User: The target is methionine--tRNA ligase: MENNSAAAPSTTTEPTEVSAASSPVEEKTTITFDDFVKVELVVGQILEAEAVAGSEKLLKLRVDLGAERGERQILAGIAKHYPADEVIGRKIVVVANLKPRKMMGMLSEGMLLAASNSAGGLELINPGTTPAPGTRVS

The starting nanobody is: EVQLVESGGGLVQPGGSLTLSCAASGFTSPIAFMAWYRQAPGKKRELVAVIDDDGITDYMDSVKGRFTISRDNAKNSVYLQMNSLRAEDTAVYYCAANDEDDVEFSWGQGTLVTVSS

Co-folded model of the target and the binder:
Amino acid sequence: MENNSAAAPSTTTEPTEVSAASSPVEEKTTITFDDFVKVELVVGQILEAEAVAGSEKLLKLRVDLGAERGERQILAGIAKHYPADEVIGRKIVVVANLKPRKMMGMLSEGMLLAASNSAGGLELINPGTTPAPGTRVS
Amino acid sequence: EVQLVESGGGLVQPGGSLTLSCAASGFTSPIAFMAWYRQAPGKKRELVAVIDDDGITDYMDSVKGRFTISRDNAKNSVYLQMNSLRAEDTAVYYCAANDEDDVEFSWGQGTLVTVSS
Repeated sequence: MENNSAAAPSTTTEPTEVSAASSPVEEKTTITFDDFVKVELVVGQILEAEAVAGSEKLLKLRVDLGAERGERQILAGIAKHYPADEVIGRKIVVVANLKPRKMMGMLSEGMLLAASNSAGGLELINPGTTPAPGTRVS
Repeated sequence: EVQLVESGGGLVQPGGSLTLSCAASGFTSPIAFMAWYRQAPGKKRELVAVIDDDGITDYMDSVKGRFTISRDNAKNSVYLQMNSLRAEDTAVYYCAANDEDDVEFSWGQGTLVTVSS
């Protein structure tokens, strides 16, 4: 009758009553290793960057993802924290197997990773200087 | 089975023109993006032009004003009109498309464009 090995996502106390109208809150569920390996994380290098007309938040990036994946256009909401000229040449971490999506009428083929800090700042995730574009990140 | 078949590649002199065509078949949902990529010898594949299902287009900077992408939704086809061709446009050109479920791109086999005297 031991059930402590179950991956029940049950957590925390549920208060008798939660104040305020709640927005939809998505619980984080435990994933398996097989779920994690579905995500392709790779090193990218920004080749070109420009501001997007009509948006204060987006940069349009051309990103080198290595020989297999080629160069891709990626739109990233980093313009308020990084001028376009400051990001050219940087190595970043990219989720390379996201579905292509439309952003401001433009194709985006991936997503870069960034960390938000408690002071409202945002920093690009840096894979270091040695890994070549296209190197897998795990 | 999704298939994308490119045609129209060939040898052309600098300053010349060429029209690439790509016919898509086998999609079970309406096609969302249609795009042209290219890969020059020794280079990585790069996006050249894209058109969405509303007809909105975007181009890489080096081809703006010279290349025009268009699509014919009744024929599930995309075209690339290439004018004022330059040696650096020499590449294998690939057609790519996905459907409205935003699944990953399906790719054609490529058609070679050579710009040379």

How does it sit on the target?

Advisor: The structures and binding outcomes here are computed predictions, not measurements. Numbering runs sequentially along each chain, without an antibody scheme.

The binder's F33, V50 and F105, from CDR1, CDR2 and CDR3 respectively, gather around target L107. In CDR2, D52 and D54 form salt bridges with target K102, and D58 with target K60. The framework also takes part: Y37, K44 and R45 engage target E109, D64 and E71, respectively.

User: Call the best design so far the parent. Does the F33->L mutant bind more tightly than the parent?

Advisor: No, it is predicted to bind far less tightly. The binder's F33 rests against target R101, K102 and L107, whereas the mutant has no reliable placement. Leucine is still hydrophobic, but probably cannot replace the ring's broad face against those long side chains.

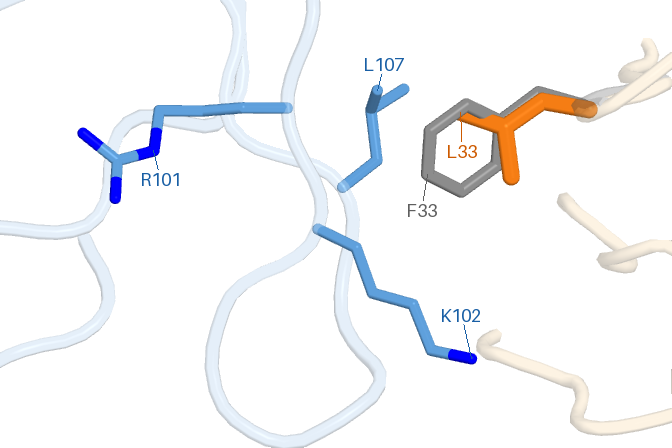
F33->L overlaid on the parent's pose near target R101, K102 and L107, with the old side chain gray, the new one orange and target residues blue. Each close-up shows one of several predicted models, with close polar atoms joined by dashes; the description keeps to bonds found in a majority of the models.

User: Is the I56->L mutant a stronger binder?

Advisor: No, it is predicted to be weaker. In CDR2, I56 lies against target G105; with leucine, the binding arrangement becomes uncertain. The two side chains are equal in size, so the position of the branch may matter for this fit.

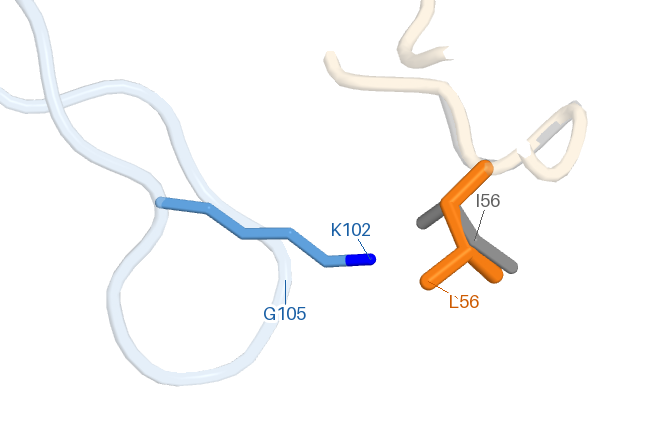
I56->L beside target K102 and G105.

User: D52->Q: good idea or bad idea for binding?

Advisor: Bad idea; predicted binding drops sharply. The binder's D52 pairs with target K102, and the mutant cannot be placed with confidence. Glutamine removes the charge and lengthens the side chain, and this mutant alone cannot separate those effects.

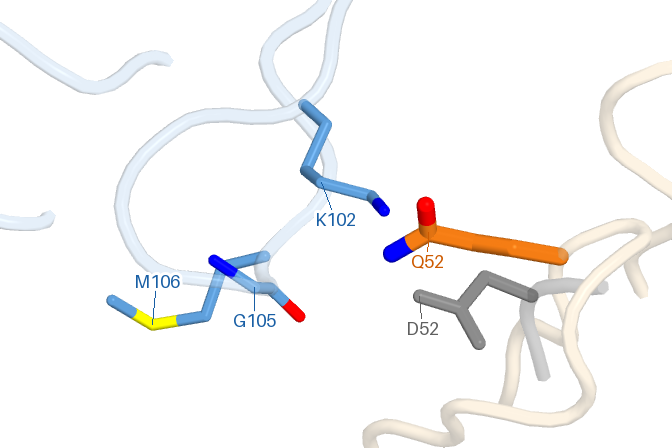
D52->Q beside target K102, G105 and M106.

User: Estimate whether D102->T improves, impairs or maintains binding.

Advisor: It is predicted to improve binding, and the mutant becomes the parent. This CDR3 position only grazes target K99, both before and after, so the contacts do not explain the gain.

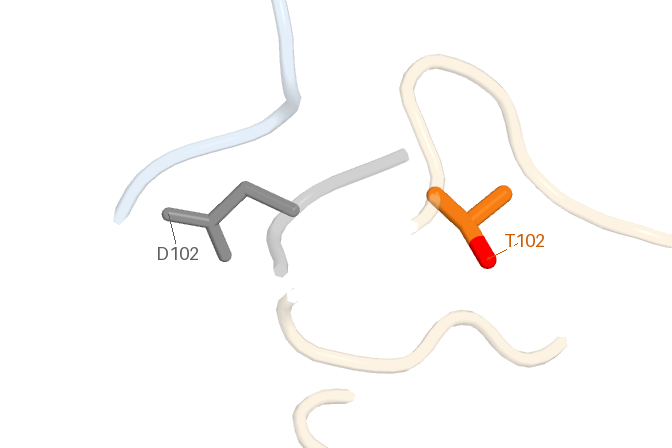
D102->T with the old binder overlaid on the new pose and no target residue near enough to draw.

User: On this parent, is F33->L harmful or helpful?

Advisor: Very harmful, going by the prediction. The binder's ring now touches target P100 as well as R101, K102 and L107, and leucine again leaves no dependable pose. The CDR3 edit does not make this swap tolerable.

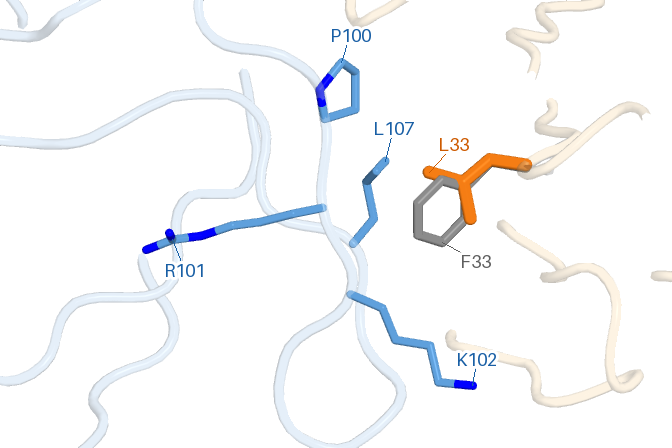
F33->L overlaid on the parent's pose near target P100, R101, K102 and L107.

User: Would E100->R be a gain or a loss for binding?

Advisor: A large predicted loss. In CDR3, E100 has a backbone hydrogen bond with target K99, while the mutant finds no convincing position. Arginine has the same backbone groups, so a plausible cause is its positive charge near the target's lysine.

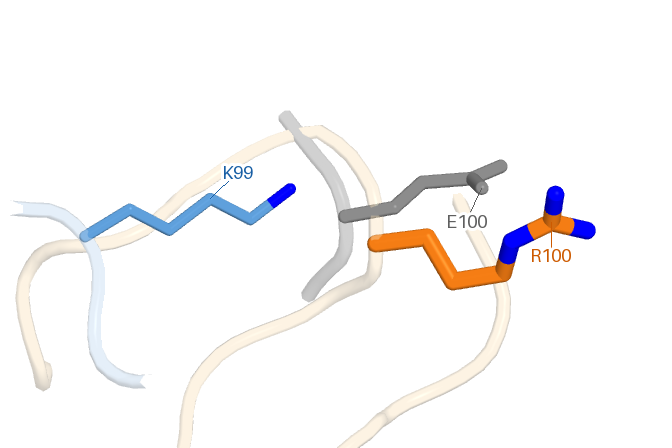
E100->R overlaid on the parent's pose near target K99.

User: Does the T102->S mutant bind more tightly than the parent?

Advisor: No, about as tightly in the prediction, so the binder keeps T102. Both side chains merely brush target K99, suggesting that threonine's methyl group adds little. Elsewhere, binder E104 comes near the like-charged target E40 and binder D58 loses a hydrogen bond to target Q73, without evident cost.

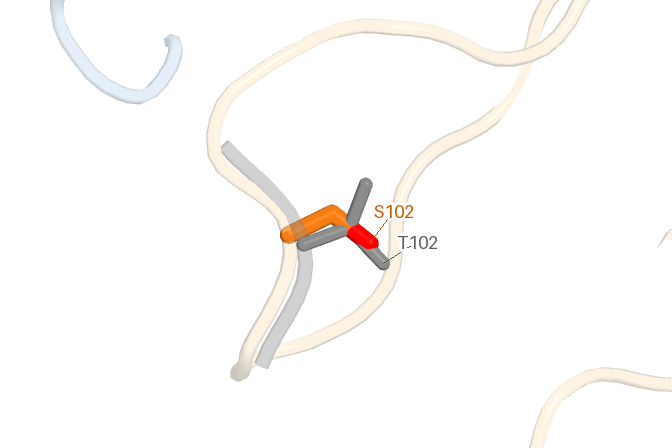
T102->S, with no target residue near enough to draw.

User: Is the A32->E mutant a stronger binder?

Advisor: Yes, it is predicted to be stronger, and the edit joins D102->T in the parent. Alanine at this CDR1 position has no consistent contact, but glutamate reaches target K99 and forms a salt bridge. That pairing seems to outweigh the contacts lost between binder L47 and D58 and target Q73, and between binder I56 and target G105.

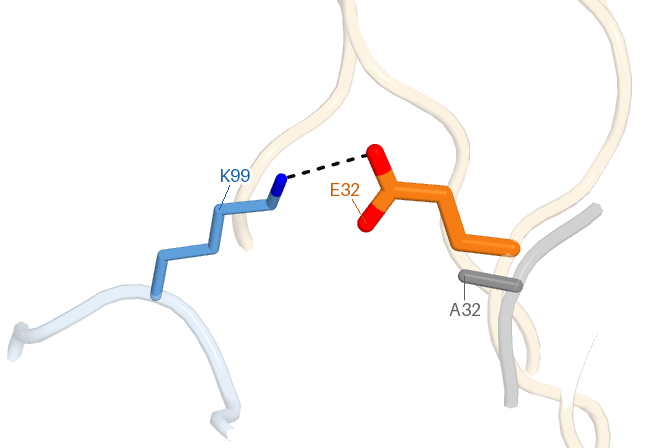
A32->E beside target K99.

User: Y59->V: good idea or bad idea?

Advisor: Neither, really. Predicted binding holds steady, and the parent stays. Neither tyrosine nor valine at this CDR2 position keeps in contact with the target, which probably explains the indifference.

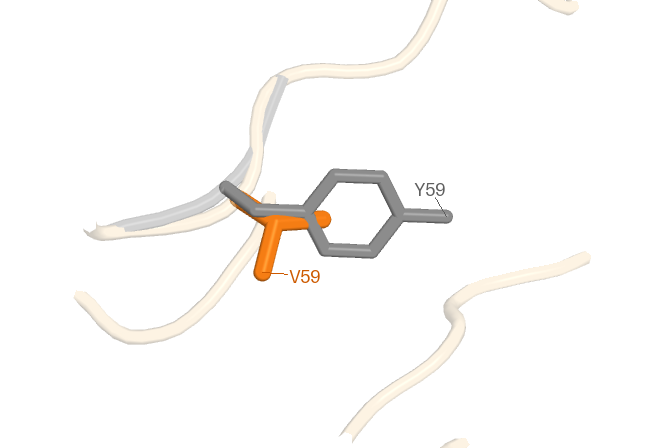
Y59->V, with no target residue near enough to draw.

User: Estimate whether N98->W improves, impairs or maintains binding.

Advisor: It is expected to impair binding. In CDR3, N98 skims target K99 and P100, and tryptophan presses against both. Other contacts appear, including a salt bridge from binder E100 to target K99, but binder F105 comes away from target L107 and E109. The bulky ring may gain its contacts at the expense of more useful ones.

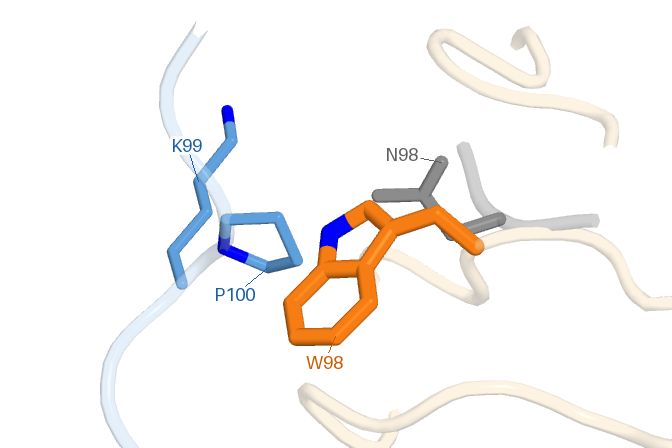
N98->W beside target K99 and P100.

User: Is V50->W harmful or helpful?

Advisor: Harmful, as modelled. The binder's V50 sits against target L107, and tryptophan spreads to target G105 and M106 too. Touching more residues does not ensure a better fit, and this spot may suit a compact side chain.

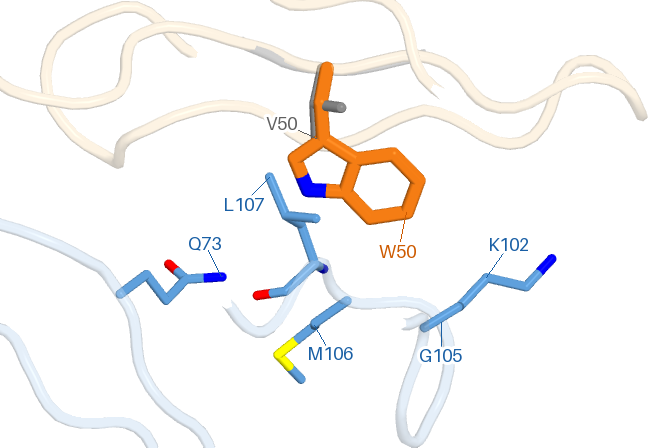
V50->W beside target Q73, K102, G105, M106 and L107.

User: Would F33->E be a gain or a loss?

Advisor: Neither one, by the prediction, so the parent keeps F33. The pose changes, however. In place of the ring's contacts with target P100, R101, K102 and L107, glutamate lies against target K102 and M103 and hydrogen-bonds to the backbone of target M104 and G105. Those polar contacts may compensate for the missing ring.

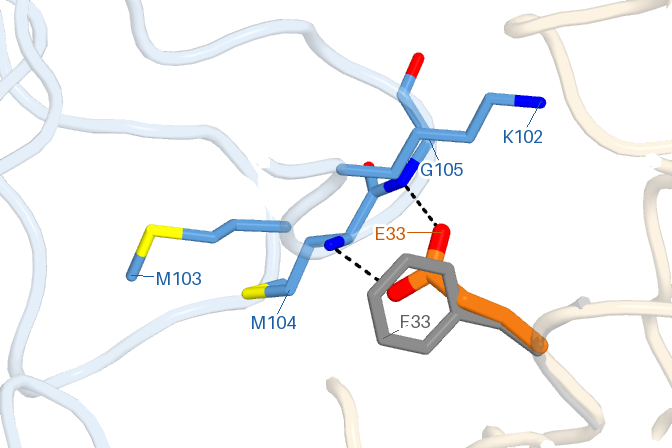
F33->E with the old binder overlaid on the new pose near target K102, M103, M104 and G105.

User: Does the D52->N mutant bind more tightly than the parent?

Advisor: Yes, it is predicted to bind far more tightly, and it becomes the parent. Asparagine gives up the salt bridge with target K102 but still lies against it, and adds a hydrogen bond to the backbone of target G105. Binder F33, K44 and L47 gain contacts with target M106, A67 and Q73, respectively, though L47 leaves target L107.

Unlike aspartate, an amide side chain can donate a hydrogen bond. Since glutamine fares badly in the starting design, the benefit probably also depends on asparagine's shorter reach.

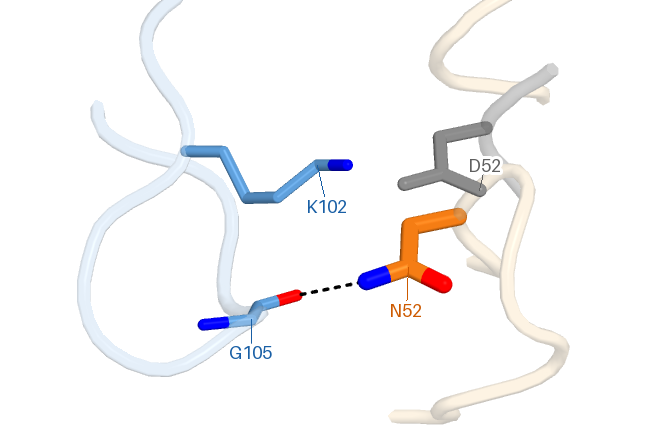
D52->N beside target K102 and G105.

User: With N52 in the binder, is the F33->E mutant stronger?

Advisor: No, it is predicted to be far weaker. The ring's contacts with target R101, K102, M106 and L107 give way to a different pose, with glutamate again engaging target K102 through G105. That alternative apparently matches the previous parent but not this one, so an edit's effect depends on its background.

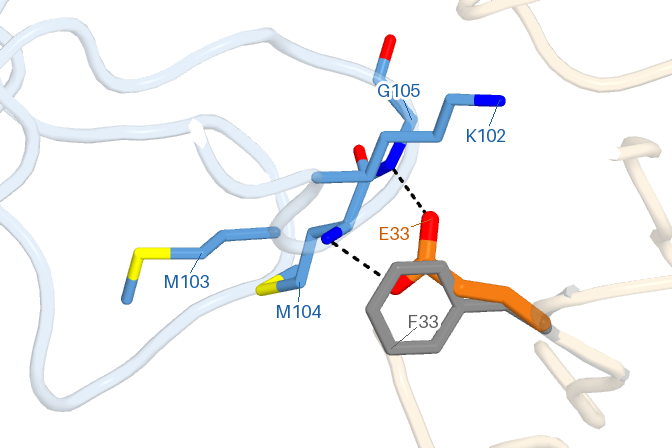
F33->E with the old binder overlaid on the new pose near target K102, M103, M104 and G105.

User: E100->D: good idea or bad idea?

Advisor: Neither; computed binding stays about level, and the parent is retained. The binder's E100 makes only glancing contact with target K99 here, while aspartate forms a salt bridge. It may add little because binder E32 already pairs with that lysine.

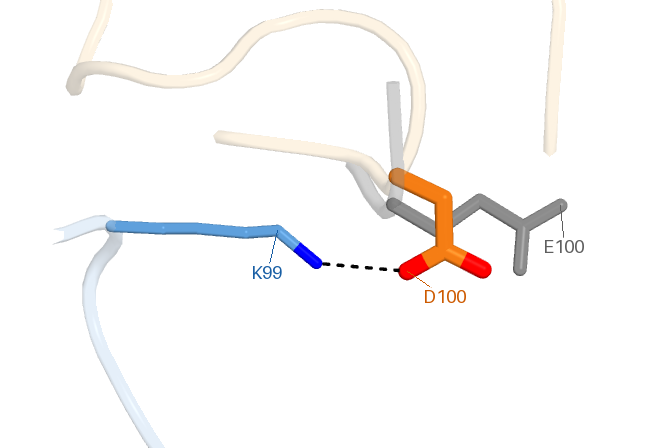
E100->D beside target K99.

User: Which design ranks highest overall?

Advisor: The one carrying A32->E + D52->N + D102->T. It has a confident modelled interface and is predicted to bind far better than the starting design.

Its sequence is: EVQLVESGGGLVQPGGSLTLSCAASGFTSPIEFMAWYRQAPGKKRELVAVINDDGITDYMDSVKGRFTISRDNAKNSVYLQMNSLRAEDTAVYYCAANDEDTVEFSWGQGTLVTVSS

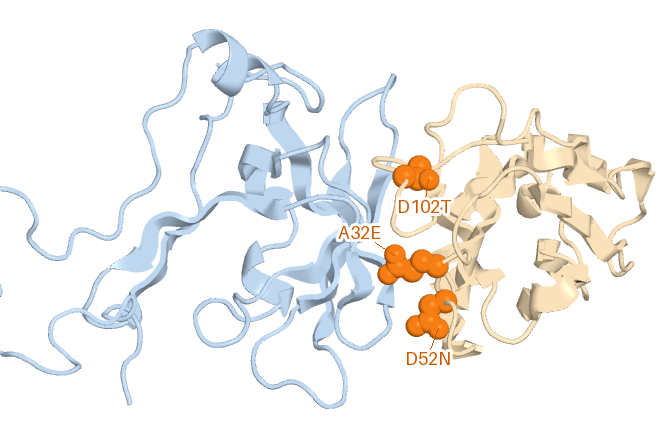
The whole final complex, with the target pale blue, the binder pale orange and the side chains that differ from the start as orange spheres.

User: What does this target want from a binder?

Advisor: The predictions favor a close fit along the target stretch from K99 to E109. On the binder, that means aromatic F33 and compact V50 around target L107, alongside F105, with isoleucine at 56 against target G105. They also favor glutamate at binder position 32 for target K99, and a short neutral amide at 52 for the backbone of target G105. At binder position 102, threonine or serine is preferred to aspartate, for unclear reasons.

Binder D53 and D54 pair with target K102, D58 pairs with target K60, and framework Y37, K44, R45 and L47 extend the interface, though no mutant tests these positions.

The predictions argue against leucine at binder positions 33 and 56, glutamate at 33 once N52 is present, glutamine at 52, tryptophan at 50 or 98, and arginine at 100 near target K99.